Mutational analysis of an antibody Fv modelled against a bacterial RNA 2',3'-cyclic phosphodiesterase

The target was a bacterial RNA 2',3'-cyclic phosphodiesterase, an enzyme that opens cyclic phosphates at RNA ends. The site spanned several strands and adjoining loops, where numerous arginines lay among hydrophobic and acidic residues.

Target sequence: MYKVEEVAALRSFLAVELSREIEEGIRRIQEKLKRRVEGVRWLRPEGIHLTLKFLGEIDPDRIEEIVDKAQQAVKGIGPFEIRIKGGGGFPNTKNPRVIWLGVEDQGGLLRELQARVEKGLEELGFKREERDYTPHLTLGRLRTGRGKGGVAQAIKDMGDSDLGAMKIREIVLFQSQLKPSGAEYTKLRTIPLEDRGNPPARDQRDRG

Starting Fv: VH: QVQLQQSGTELKKPGASVKISCKATGYFFDDYFMEWIKQRPGHGLEWIGEIDPESPSTNYNENFKGKATFTANTSSNTVYMQLSSLTSEDSAVYYCARGYFPTFTLYWGQGTLVTVSA VL: DIVMTQSQKFMSTSVGDRVSVTCKASQNIDDALAWYQEKPGQSPKTLIYSASKRESGVPDRFTGSASGTDFTLTITNVQSEDLAEYFCQQYYSARLTFGGGTKLEIK

A model of the two together, with the target as the first chain:
């Protein structure tokens, strides 16, 4: 047999999926922006993730070791909430290249989880990102940084948005594949957070 | 880790064309623009333009329209820049570079020397 | 175009000194400014982004600051390995522009 089965590398990353409610909120914001802004490649809401760690193109044989490290990273962190609020344009609202929404991480558990993921995957040779983790959701990318009249105000109006809270119960190892219609995402593995929560204070237990 | 590996040094005659490759690893290739920058001794750095490898779409510095052409191959994570109708003014080191959101700073390739001489 | 001006092309200093490299933007660019180090025979490397934030792995003796459209890269306790060319870059607009560079010589 001349033909061999090639093990294709998998373009992969660890991320948090958005709730359906947040996805719908994003869709509404994008529809409003589409009426005021041109020249944007908008991301589909179902393809928008809260990325924790980019892994690059990996050999499928490495999936199990990556999952093992992700499972270790979530230990001791139970499900928690984040809030999708605020937003802007990068590098600025006048000449944006990226249109984004902000994430509030009260309590710092998302930042803690991301830091643990970085540390665990560094042990497998994935270089650690040392910059401060600033969670955000990319809504779209402008092809040219052209500021048209009204673009700055449209992004500023979006920046007052509050899409509400969502609960993080798991992280996901995704594969990303570029198609003519845009990137498509496949879940390779789901890593649930432990359902432990914070231990209650002793006096809270006494009220009981 | 971001790595940009460029093709090697080129020696060309006036009027020829050259195609420089830039292979990217360590990040989502289709999520970032790739920039091309010219460096001549005594003339500083000039931005040639950029390519969004996903769409693909290109944006050229007006001074390089008709001179430079960008293409991308997403299956190999490689962008290309072709320079046409070479003159001695095109002798330079050419860099590919990628920005990193949420900042737009550059991660540079190692550079490709193009020398144009009769 | 947004013109980035580094008025000093050469600077000479000694190990242990403090040196400041300056860059002026022709218009307001907020904090959308980066500083790069290009050592001989090497490609440029990011030192500072967002005008004042250090890239991962960059020693804290490198600091960036801004006042209006005037940007400064300060190197304290200069080391022999700091022999390099330093240049600024604005990314306020998609049409990126660079300062002309400042070569730092170590005596």
């Amino acid at each position: 047999m001349y033909k061999v089965e090639e093990v294709a590398a998998l373009r992969s990353f660890l991320a948090v999926e958005l709730s359906r409610e947040i996805e719908e909120g994003i869709r509404r914001i994008q529809e409003k922006l589409k009426r005021r802004v041109e020249g944007v490649r908008w991301l589909r809401p179902e393809g928008i993730h809260l990325t924790l760690k980019f892994l690059g193109e990996i050999d499928p044989d490495r999936i199990e070791e990556i999952v093992d490290k992700a499972q270790q990273a979530v230990k001791g962190i139970g499900p928690f909430e984040i809030r999708i609020k605020g937003g802007g344009g990068f590098p600025n609202t006048k000449n944006p290249r990226v249109i984004w929404l902000g994430v509030e991480d009260q309590g710092g558990l998302l930042r803690e989880l991301q830091a643990r993921v970085e540390k665990g995957l560094e042990e497998l040779g994935f270089k650690r990102e040392e910059r401060d983790y600033t969670p955000h959701l990319t809504l779209g990318r402008l092809r040219t940084g052209r500021g048209k009249g009204g673009v700055a105000q449209a992004i500023k109006d979006m920046g007052d948005s509050d899409l509400g809270a969502m609960k993080i119960r798991e992280i996901v190892l995704f594969q990303s594949q570029l198609k003519p219609s845009g990137a498509e995402y496949t879940k390779l593995r789901t890593i649930p957070l432990e359902d432990r929560g914070n231990p209650p204070a002793r006096d809270q237990r006494d009220r009981g | 880790q971001v790595q940009l590996q460029q093709s090697g040094t080129e020696l060309k005659k006036p009027g020829a064309s050259v195609k420089i490759s830039c292979k990217a690893t360590g990040y989502f290739f289709d999520d970032y623009f790739m920039e091309w920058i010219k460096q001549r001794p005594g003339h500083g750095l000039e931005w040639i333009g950029e390519i969004d490898p996903e769409s693909p779409s290109t944006n050229y510095n007006e001074n390089f329209k008709g001179k430079a052409t960008f293409t991308a191959n997403t299956s190999s994570n490689t962008v290309y820049m072709q320079l046409s109708s070479l003159t001695s003014e095109d002798s330079a080191v050419y860099y590919c570079a990628r920005g990193y959101f949420p900042t737009f700073t550059l991660y540079w390739g190692q550079g490709t020397l193009v020398t144009v001489s009769a | 175009d947004i013109v980035m001006t580094q008025s000093q092309k050469f600077m000479s200093t000694s190990v242990g000194d403090r040196v400041s490299v300056t860059c002026k933007a022709s218009q307001n660019i907020d904090d959308a400014l980066a500083w790069y180090q290009e050592k001989p025979g090497q490609s440029p490397k990011t030192l500072i982004y967002s005008a004042s934030k250090r890239e991962s792995g960059v020693p804290d003796r490198f600091t960036g600051s801004a006042s209006g459209t005037d940007f400064t890269l300060t190197i304290t306790n200069v080391q022999s390995e700091d022999l390099a060319e330093y240049f600024c870059q604005q990314y306020y607009s998609a049409r990126l522009t660079f300062g002309g560079g400042t070569k730092l010589e170590i005596k």

Binder residues are prefixed H: (heavy chain) or L: (light chain), target residues have no prefix, and numbering is sequential along each chain rather than by an antibody scheme. All structures and effects were computed, and none was measured experimentally. Each mutant was built on and compared with the template, the best design up to that point.

H:Asp31Gly removed a CDR-H1 side chain from a residue whose backbone hydrogen-bonded to Arg141. Predicted affinity was essentially unchanged, and the template was kept. The glycine only grazed Arg141, but the Fv shifted and H:Asp52 formed a salt bridge with that arginine, which may have compensated.

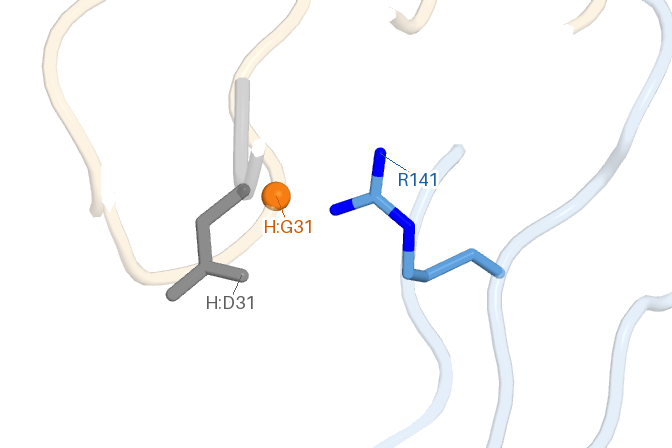
H:Asp31Gly near Arg141, with the old side chain in gray, the new one in orange and target residues in blue. These views use one predicted model apiece and draw its polar contacts as dashes; some don't hold up in repeat predictions, and the text doesn't count them.

H:Phe101Ile/L:Ser93Glu altered both CDR3 loops. The phenylalanine had packed against Phe90, Val98, Trp100 and His136, whereas the serine had only brushed Asn95. The pair was predicted to improve binding and became the template. H:Ile101 retained just the Phe90 contact, L:Glu93 lay against Asn95, and H:Phe104 reached Pro91. A smaller hydrophobic residue may have let CDR-H3 settle better, although neither mutation was tested alone.

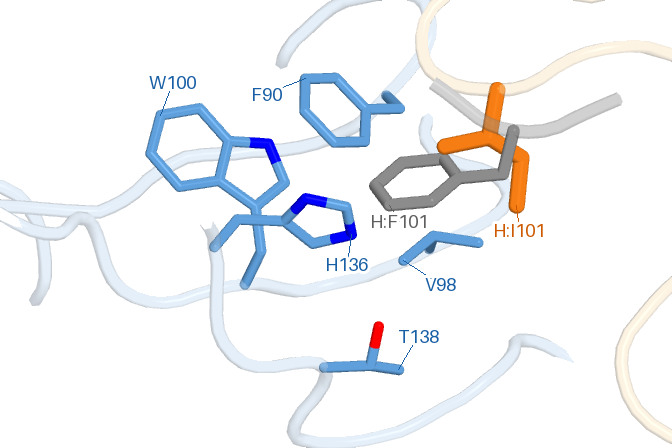
H:Phe101Ile among Phe90, Val98, Trp100, His136 and Thr138.

In H:Ile101Ala/L:Tyr49Arg, the residues replaced were the isoleucine on Phe90 and a framework tyrosine resting on Arg131. The calculation disfavored this mutant. The alanine still touched Phe90 and also met Val98, while L:Arg49 left Arg131 and scarcely reached Asp132. Reduced hydrophobic bulk or a positive charge near Arg131 could each have been responsible.

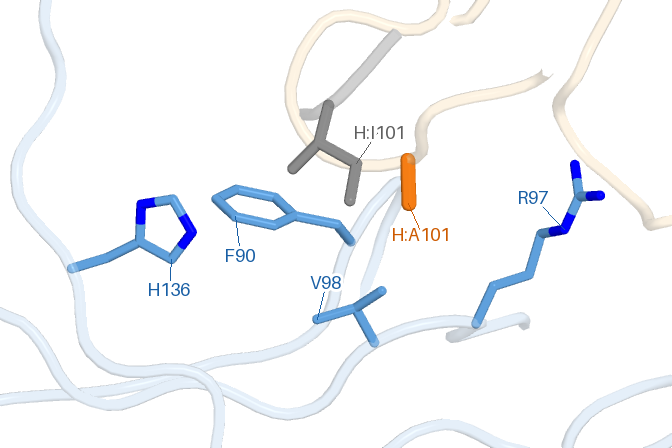
H:Ile101Ala beside Phe90, Arg97, Val98 and His136.

L:Tyr92Phe took the hydroxyl from a CDR-L3 residue that packed against Asn92 and hydrogen-bonded through backbone to Asn92 and Asn95. The predicted effect was neutral, so the tyrosine stayed. Phenylalanine preserved these interactions and added contact with Lys94, suggesting that the hydroxyl contributed little.

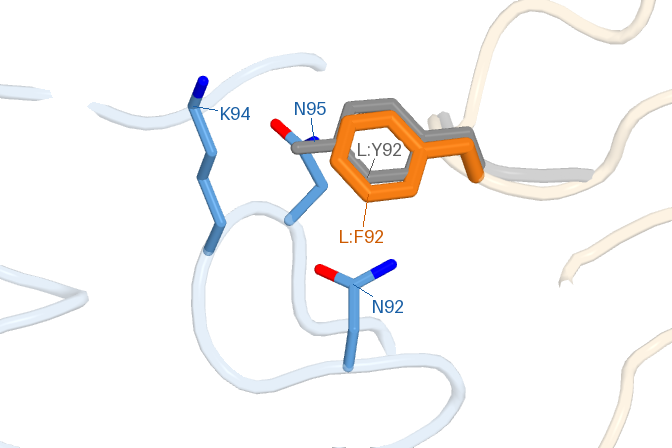
L:Tyr92Phe with Asn92, Lys94 and Asn95.

H:Ser55Thr added a methyl group to a CDR-H2 serine that was hydrogen-bonded to Arg41. The calculation showed no clear preference, and the mutation was not retained. Threonine lost the bond and made only marginal contact with Arg41 and Arg143. The bond was probably dispensable, perhaps because nearby acidic residues already engaged Arg41.

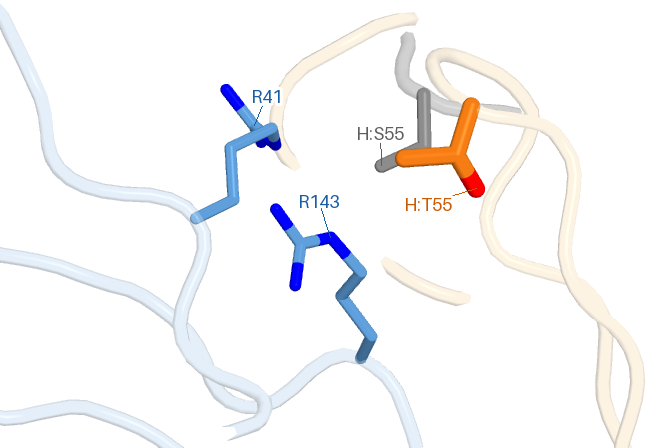
H:Ser55Thr near Arg41 and Arg143.

H:Phe28Asp/H:Phe104Tyr changed two aromatic residues, the first in CDR-H1 against Phe13, Thr51 and Phe54, the second in CDR-H3 against Phe90, Pro91 and Arg97. Predicted affinity stayed about level, leaving the template in place. H:Asp28 kept only the Phe54 contact and formed a salt bridge with Arg11, while H:Asp30 lost its own. H:Tyr104 gained a hydrogen bond to Arg97. Either both mutations mattered little or their effects cancelled.

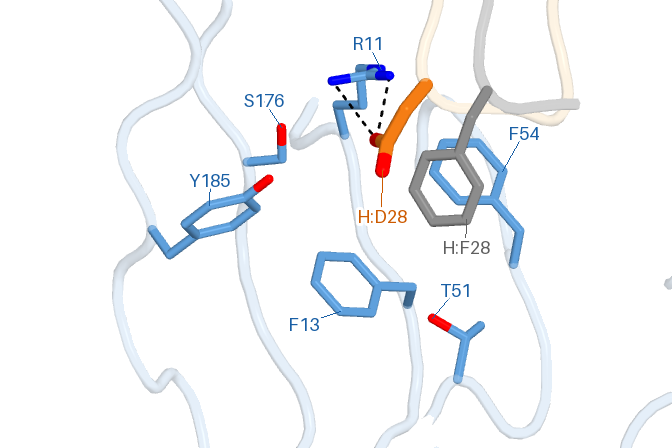
H:Phe28Asp surrounded by Arg11, Phe13, Thr51, Phe54, Ser176 and Tyr185.

H:Asp31Tyr/H:Ser57Tyr replaced an aspartate that in this template formed a salt bridge with Arg141, and a CDR-H2 serine at the fringe of Arg143 and Thr144. No appreciable change in binding was predicted, and neither mutation was kept. H:Tyr31 retained the backbone bond to Arg141 and packed on Phe54, while H:Tyr57 lay along Arg143 and hydrogen-bonded to its backbone. These contacts may simply have offset the lost salt bridge.

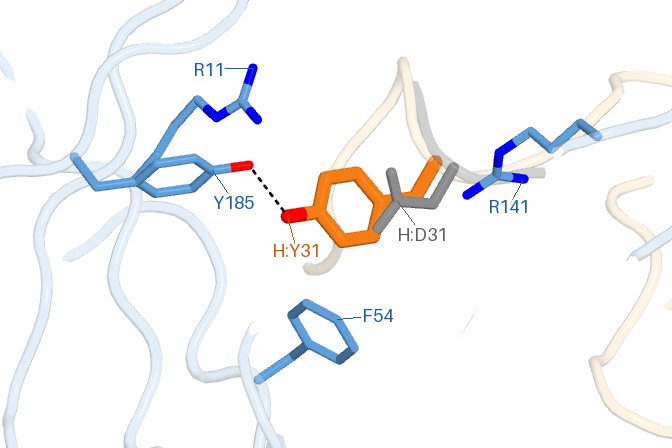
H:Asp31Tyr with Arg11, Phe54, Arg141 and Tyr185.

H:Phe104Tyr was then made alone, again at the ring that touched Phe90, Pro91 and Arg97. Predicted affinity rose, and this mutant became the template. The tyrosine left Phe90, stayed on Pro91 and Arg97, and hydrogen-bonded to the latter. H:Glu35 also paired with Arg97, and H:Tyr100 bonded to the Asp132 backbone. Tyrosine probably suited Arg97 because its ring could lie against the arginine while its hydroxyl accepted a hydrogen bond. By implication, H:Phe28Asp had cancelled this benefit in the earlier double mutant.

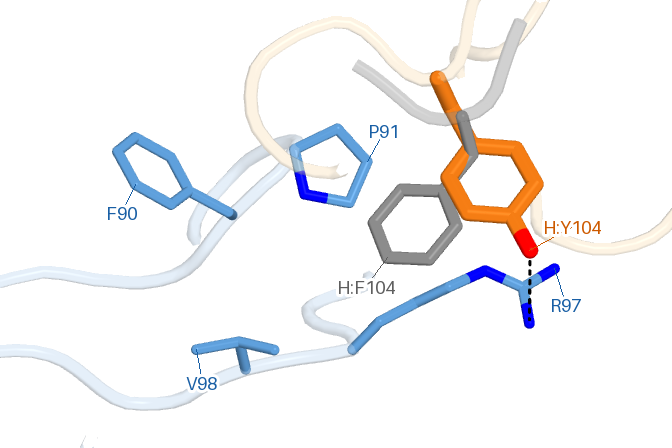
H:Phe104Tyr beside Phe90, Pro91, Arg97 and Val98.

H:Gly26Ser/H:Pro102Met affected a CDR-H1 glycine in faint contact with Phe54 and a CDR-H3 proline packed against Phe90. The predicted effect was negative. Methionine extended from Phe90 to Thr134 and His136, but the serine found no stable partner, and the Fv moved so that H:Asp30 lost Arg11 and Leu178. Glycine and proline both shape the backbone, so either replacement might have disturbed its loop.

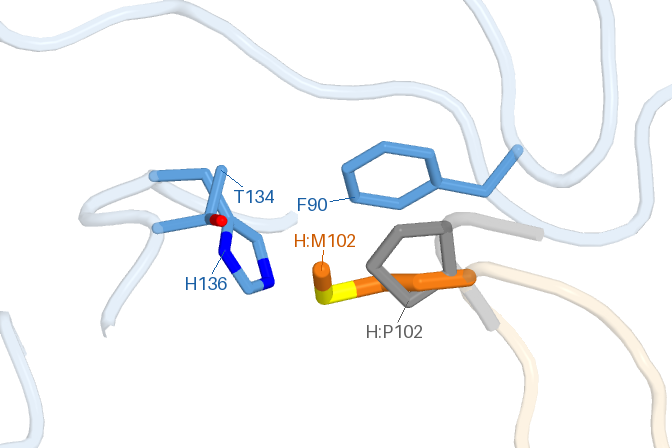
H:Pro102Met with Phe90, Thr134 and His136.

H:Tyr100Ile/H:Tyr104Lys exchanged two CDR-H3 tyrosines. The first had rested on Arg131 and bonded to the Asp132 backbone, and the second had engaged Pro91 and Arg97. This mutant was predicted to impair binding severely. No reliable complex was obtained, so new contacts could not be assigned. Repulsion between lysine and Arg97 was a plausible cause, though the branched isoleucine might also have distorted the loop.

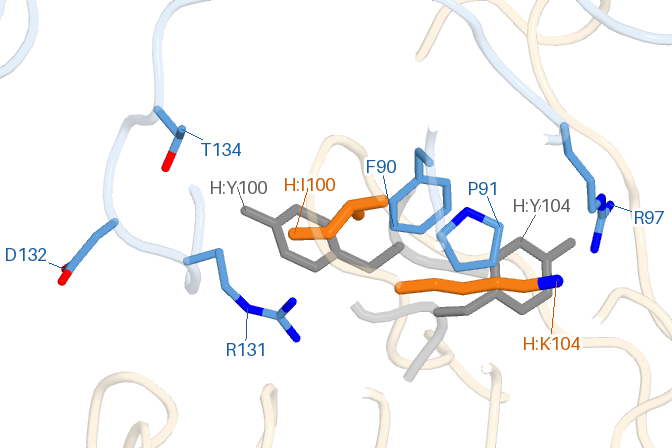
H:Tyr104Lys and H:Tyr100Ile, shown with Phe90, Pro91, Arg97, Arg131, Asp132 and Thr134.

H:Tyr27Ile/H:Tyr107Arg replaced a CDR-H1 tyrosine that skimmed Phe54 and a CDR-H3 tyrosine hydrogen-bonded to Glu129 and Arg131. Predicted affinity fell. H:Ile27 packed against Phe54, Phe126 and Lys127, but H:Arg107 made no lasting contact, and in the shifted complex H:Phe28 lost Phe13 and Phe54. Displacement of that ring, or the added charge near Arg131, may have outweighed the new packing.

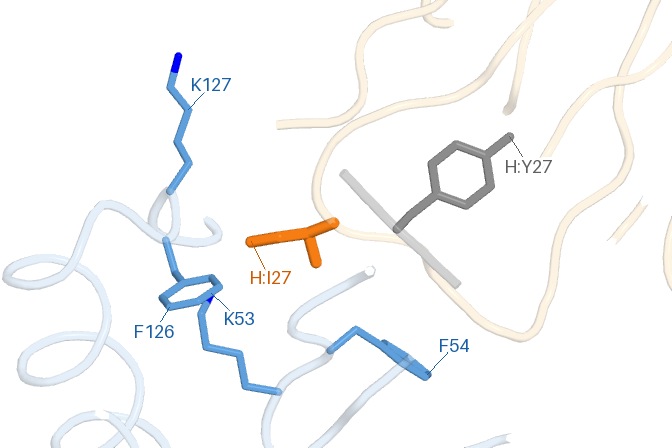
H:Tyr27Ile with Lys53, Phe54, Phe126 and Lys127, the old binder being superimposed on the new pose.

H:Ser57Asp/L:Ala32Asn involved a serine that hardly reached Thr144 and a CDR-L1 alanine with no consistent target contact. The calculation favored the pair, which was adopted as the template. H:Asp57 formed a salt bridge with Arg143, and L:Asn32 hydrogen-bonded to Asn92. Each gave a little-used position a complementary polar partner, which probably explained the gain, although their shares could not be separated.

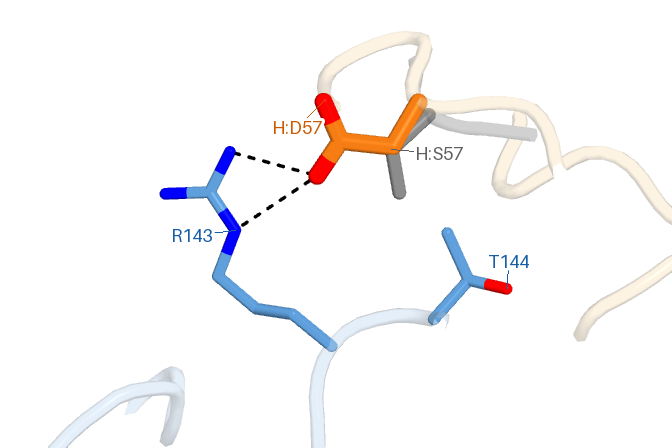
H:Ser57Asp next to Arg143 and Thr144.

H:Ser55Asp/H:Gly99Ala changed residues in CDR-H2 and CDR-H3, neither of which consistently touched the target in this template. The mutant was predicted to impair binding. H:Asp55 packed on Arg41 and paired with Arg143, while the alanine remained out of contact. However, the Fv shifted, separating H:Glu35 from Arg97 and H:Phe33 from Arg143. The methyl group may have strained CDR-H3, or another carboxylate may have crowded the already acidic CDR-H2.

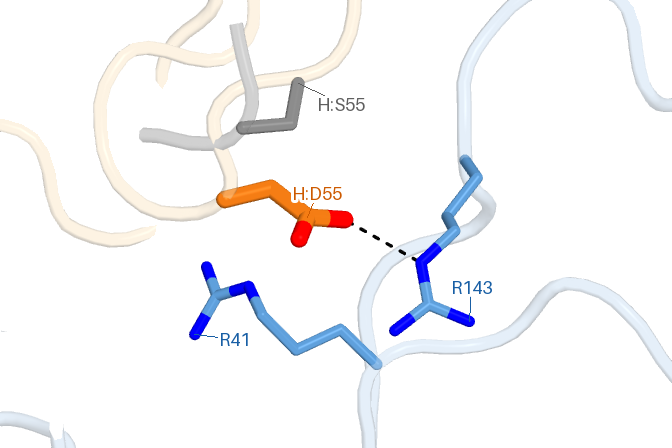
H:Ser55Asp near Arg41 and Arg143.

H:Gly26Ser/H:Asp57Lys combined replacement of the glycine near Phe54 with charge reversal of the aspartate paired with Arg143. Predicted affinity declined. The lysine lay against Arg143 but could not form a salt bridge, the serine again lacked a partner, and the Fv moved, taking H:Phe28 off Phe13. Like charges offered a simple explanation, but H:Gly26Ser had now appeared in two disfavored mutants and might have contributed.

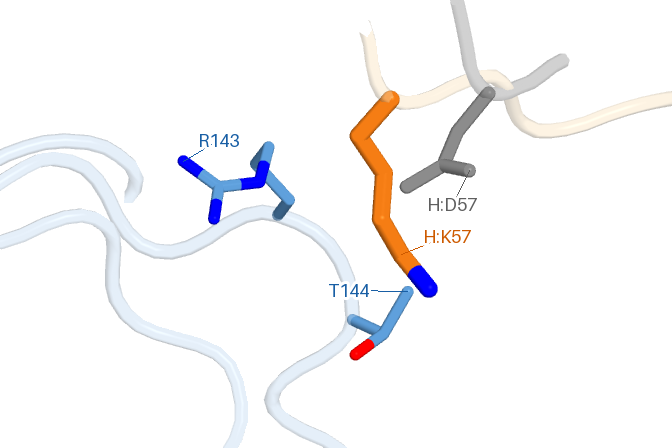
H:Asp57Lys next to Arg143 and Thr144.

In CDR-H3, H:Thr103Met/H:Tyr107Asn replaced a threonine loosely adjoining Pro91 and Arg131 and the tyrosine bonded to Glu129. The predicted effect was negligible, and the template stood. Methionine packed against Arg131, whereas asparagine had no persistent contact. Either the gain balanced the loss or neither interaction counted for much.

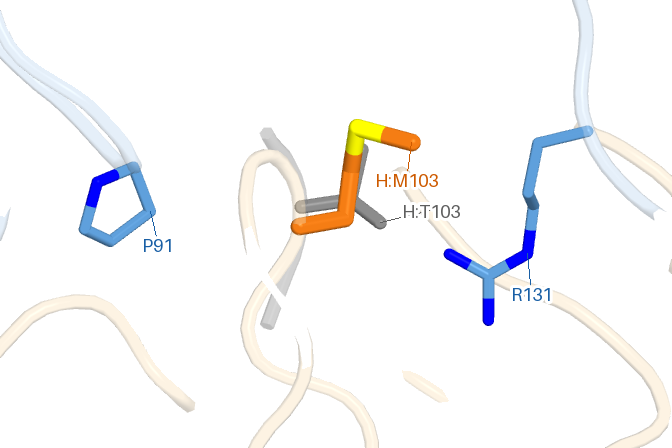
H:Thr103Met with Pro91 and Arg131.

H:Tyr100Gly removed the side chain of the residue that lay on Arg131 and bonded to the Asp132 backbone. Predicted affinity hardly changed, and the tyrosine was retained. Glycine made only slight contact with Arg131, but H:Tyr107 gained a hydrogen bond to it. The ring thus seemed dispensable, pointing toward H:Tyr104Lys as the cause of the earlier severe predicted loss, although isoleucine need not behave like glycine.

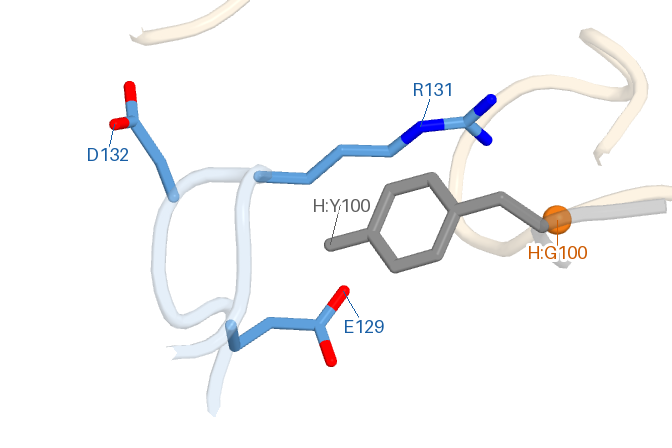
H:Tyr100Gly near Glu129, Arg131 and Asp132.

H:Ile101Pro altered the CDR-H3 residue that now packed against both Phe90 and Val98. It was disfavored by the calculation. Proline kept Val98 but lost Phe90, and H:Tyr107 no longer bonded to Glu129. Its short, constrained ring probably filled the hydrophobic patch poorly and may have reshaped the loop.

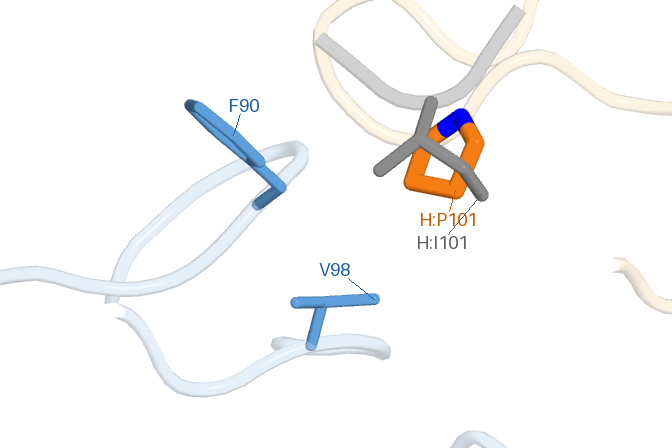
H:Ile101Pro with Phe90 and Val98.

The best design overall was therefore H:Ser57Asp/H:Phe101Ile/H:Phe104Tyr/L:Ala32Asn/L:Ser93Glu. It was predicted to bind far better than the starting Fv, and its interface was modelled with confidence.

Final Fv: VH: QVQLQQSGTELKKPGASVKISCKATGYFFDDYFMEWIKQRPGHGLEWIGEIDPESPDTNYNENFKGKATFTANTSSNTVYMQLSSLTSEDSAVYYCARGYIPTYTLYWGQGTLVTVSA VL: DIVMTQSQKFMSTSVGDRVSVTCKASQNIDDNLAWYQEKPGQSPKTLIYSASKRESGVPDRFTGSASGTDFTLTITNVQSEDLAEYFCQQYYEARLTFGGGTKLEIK

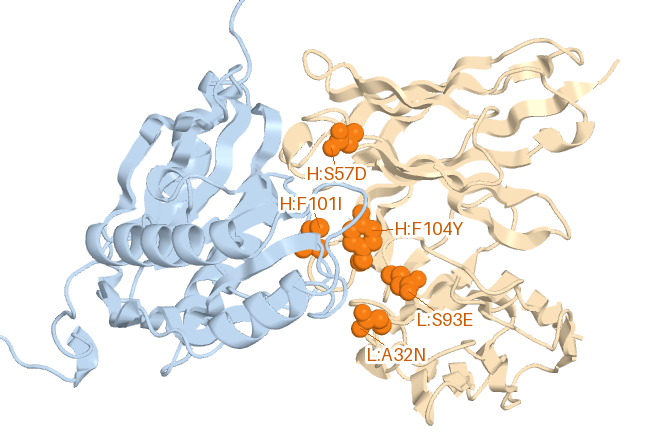
The final complex, with the target in pale blue, the binder in pale orange and side chains that differ from the start as orange spheres.

Taken together, the predictions favored a binder that met the target's arginines with acidic or hydrogen-bonding groups and covered its hydrophobic patches. The clearest preference was for tyrosine at H:104, which engaged Arg97 alongside H:Glu35 and H:Glu50. Aspartate at H:57 opposite Arg143 and asparagine at L:32 opposite Asn92 were favored as a pair, while H:Asp52 and H:Glu54 held Arg41 and L:Glu55 held Arg131. Hydrophobic contact was best supplied by an aromatic ring at H:28, against Phe13 and Phe54, and a medium-sized aliphatic residue at H:101, against Phe90 and Val98, although the isoleucine's advantage over phenylalanine was seen only together with L:Glu93. H:31, H:100 and the hydroxyl of L:Tyr92 appeared tolerant of change.

The predictions argued against proline at H:101 and against lysine or arginine facing the target's arginines, as at H:57, H:104, H:107 and L:49, although each of these charges was introduced with a second mutation. The same caveat applied to replacing H:Gly26, H:Gly99 or H:Pro102. Additional contacts, even salt bridges, were not favored when they came with a shift that broke established ones.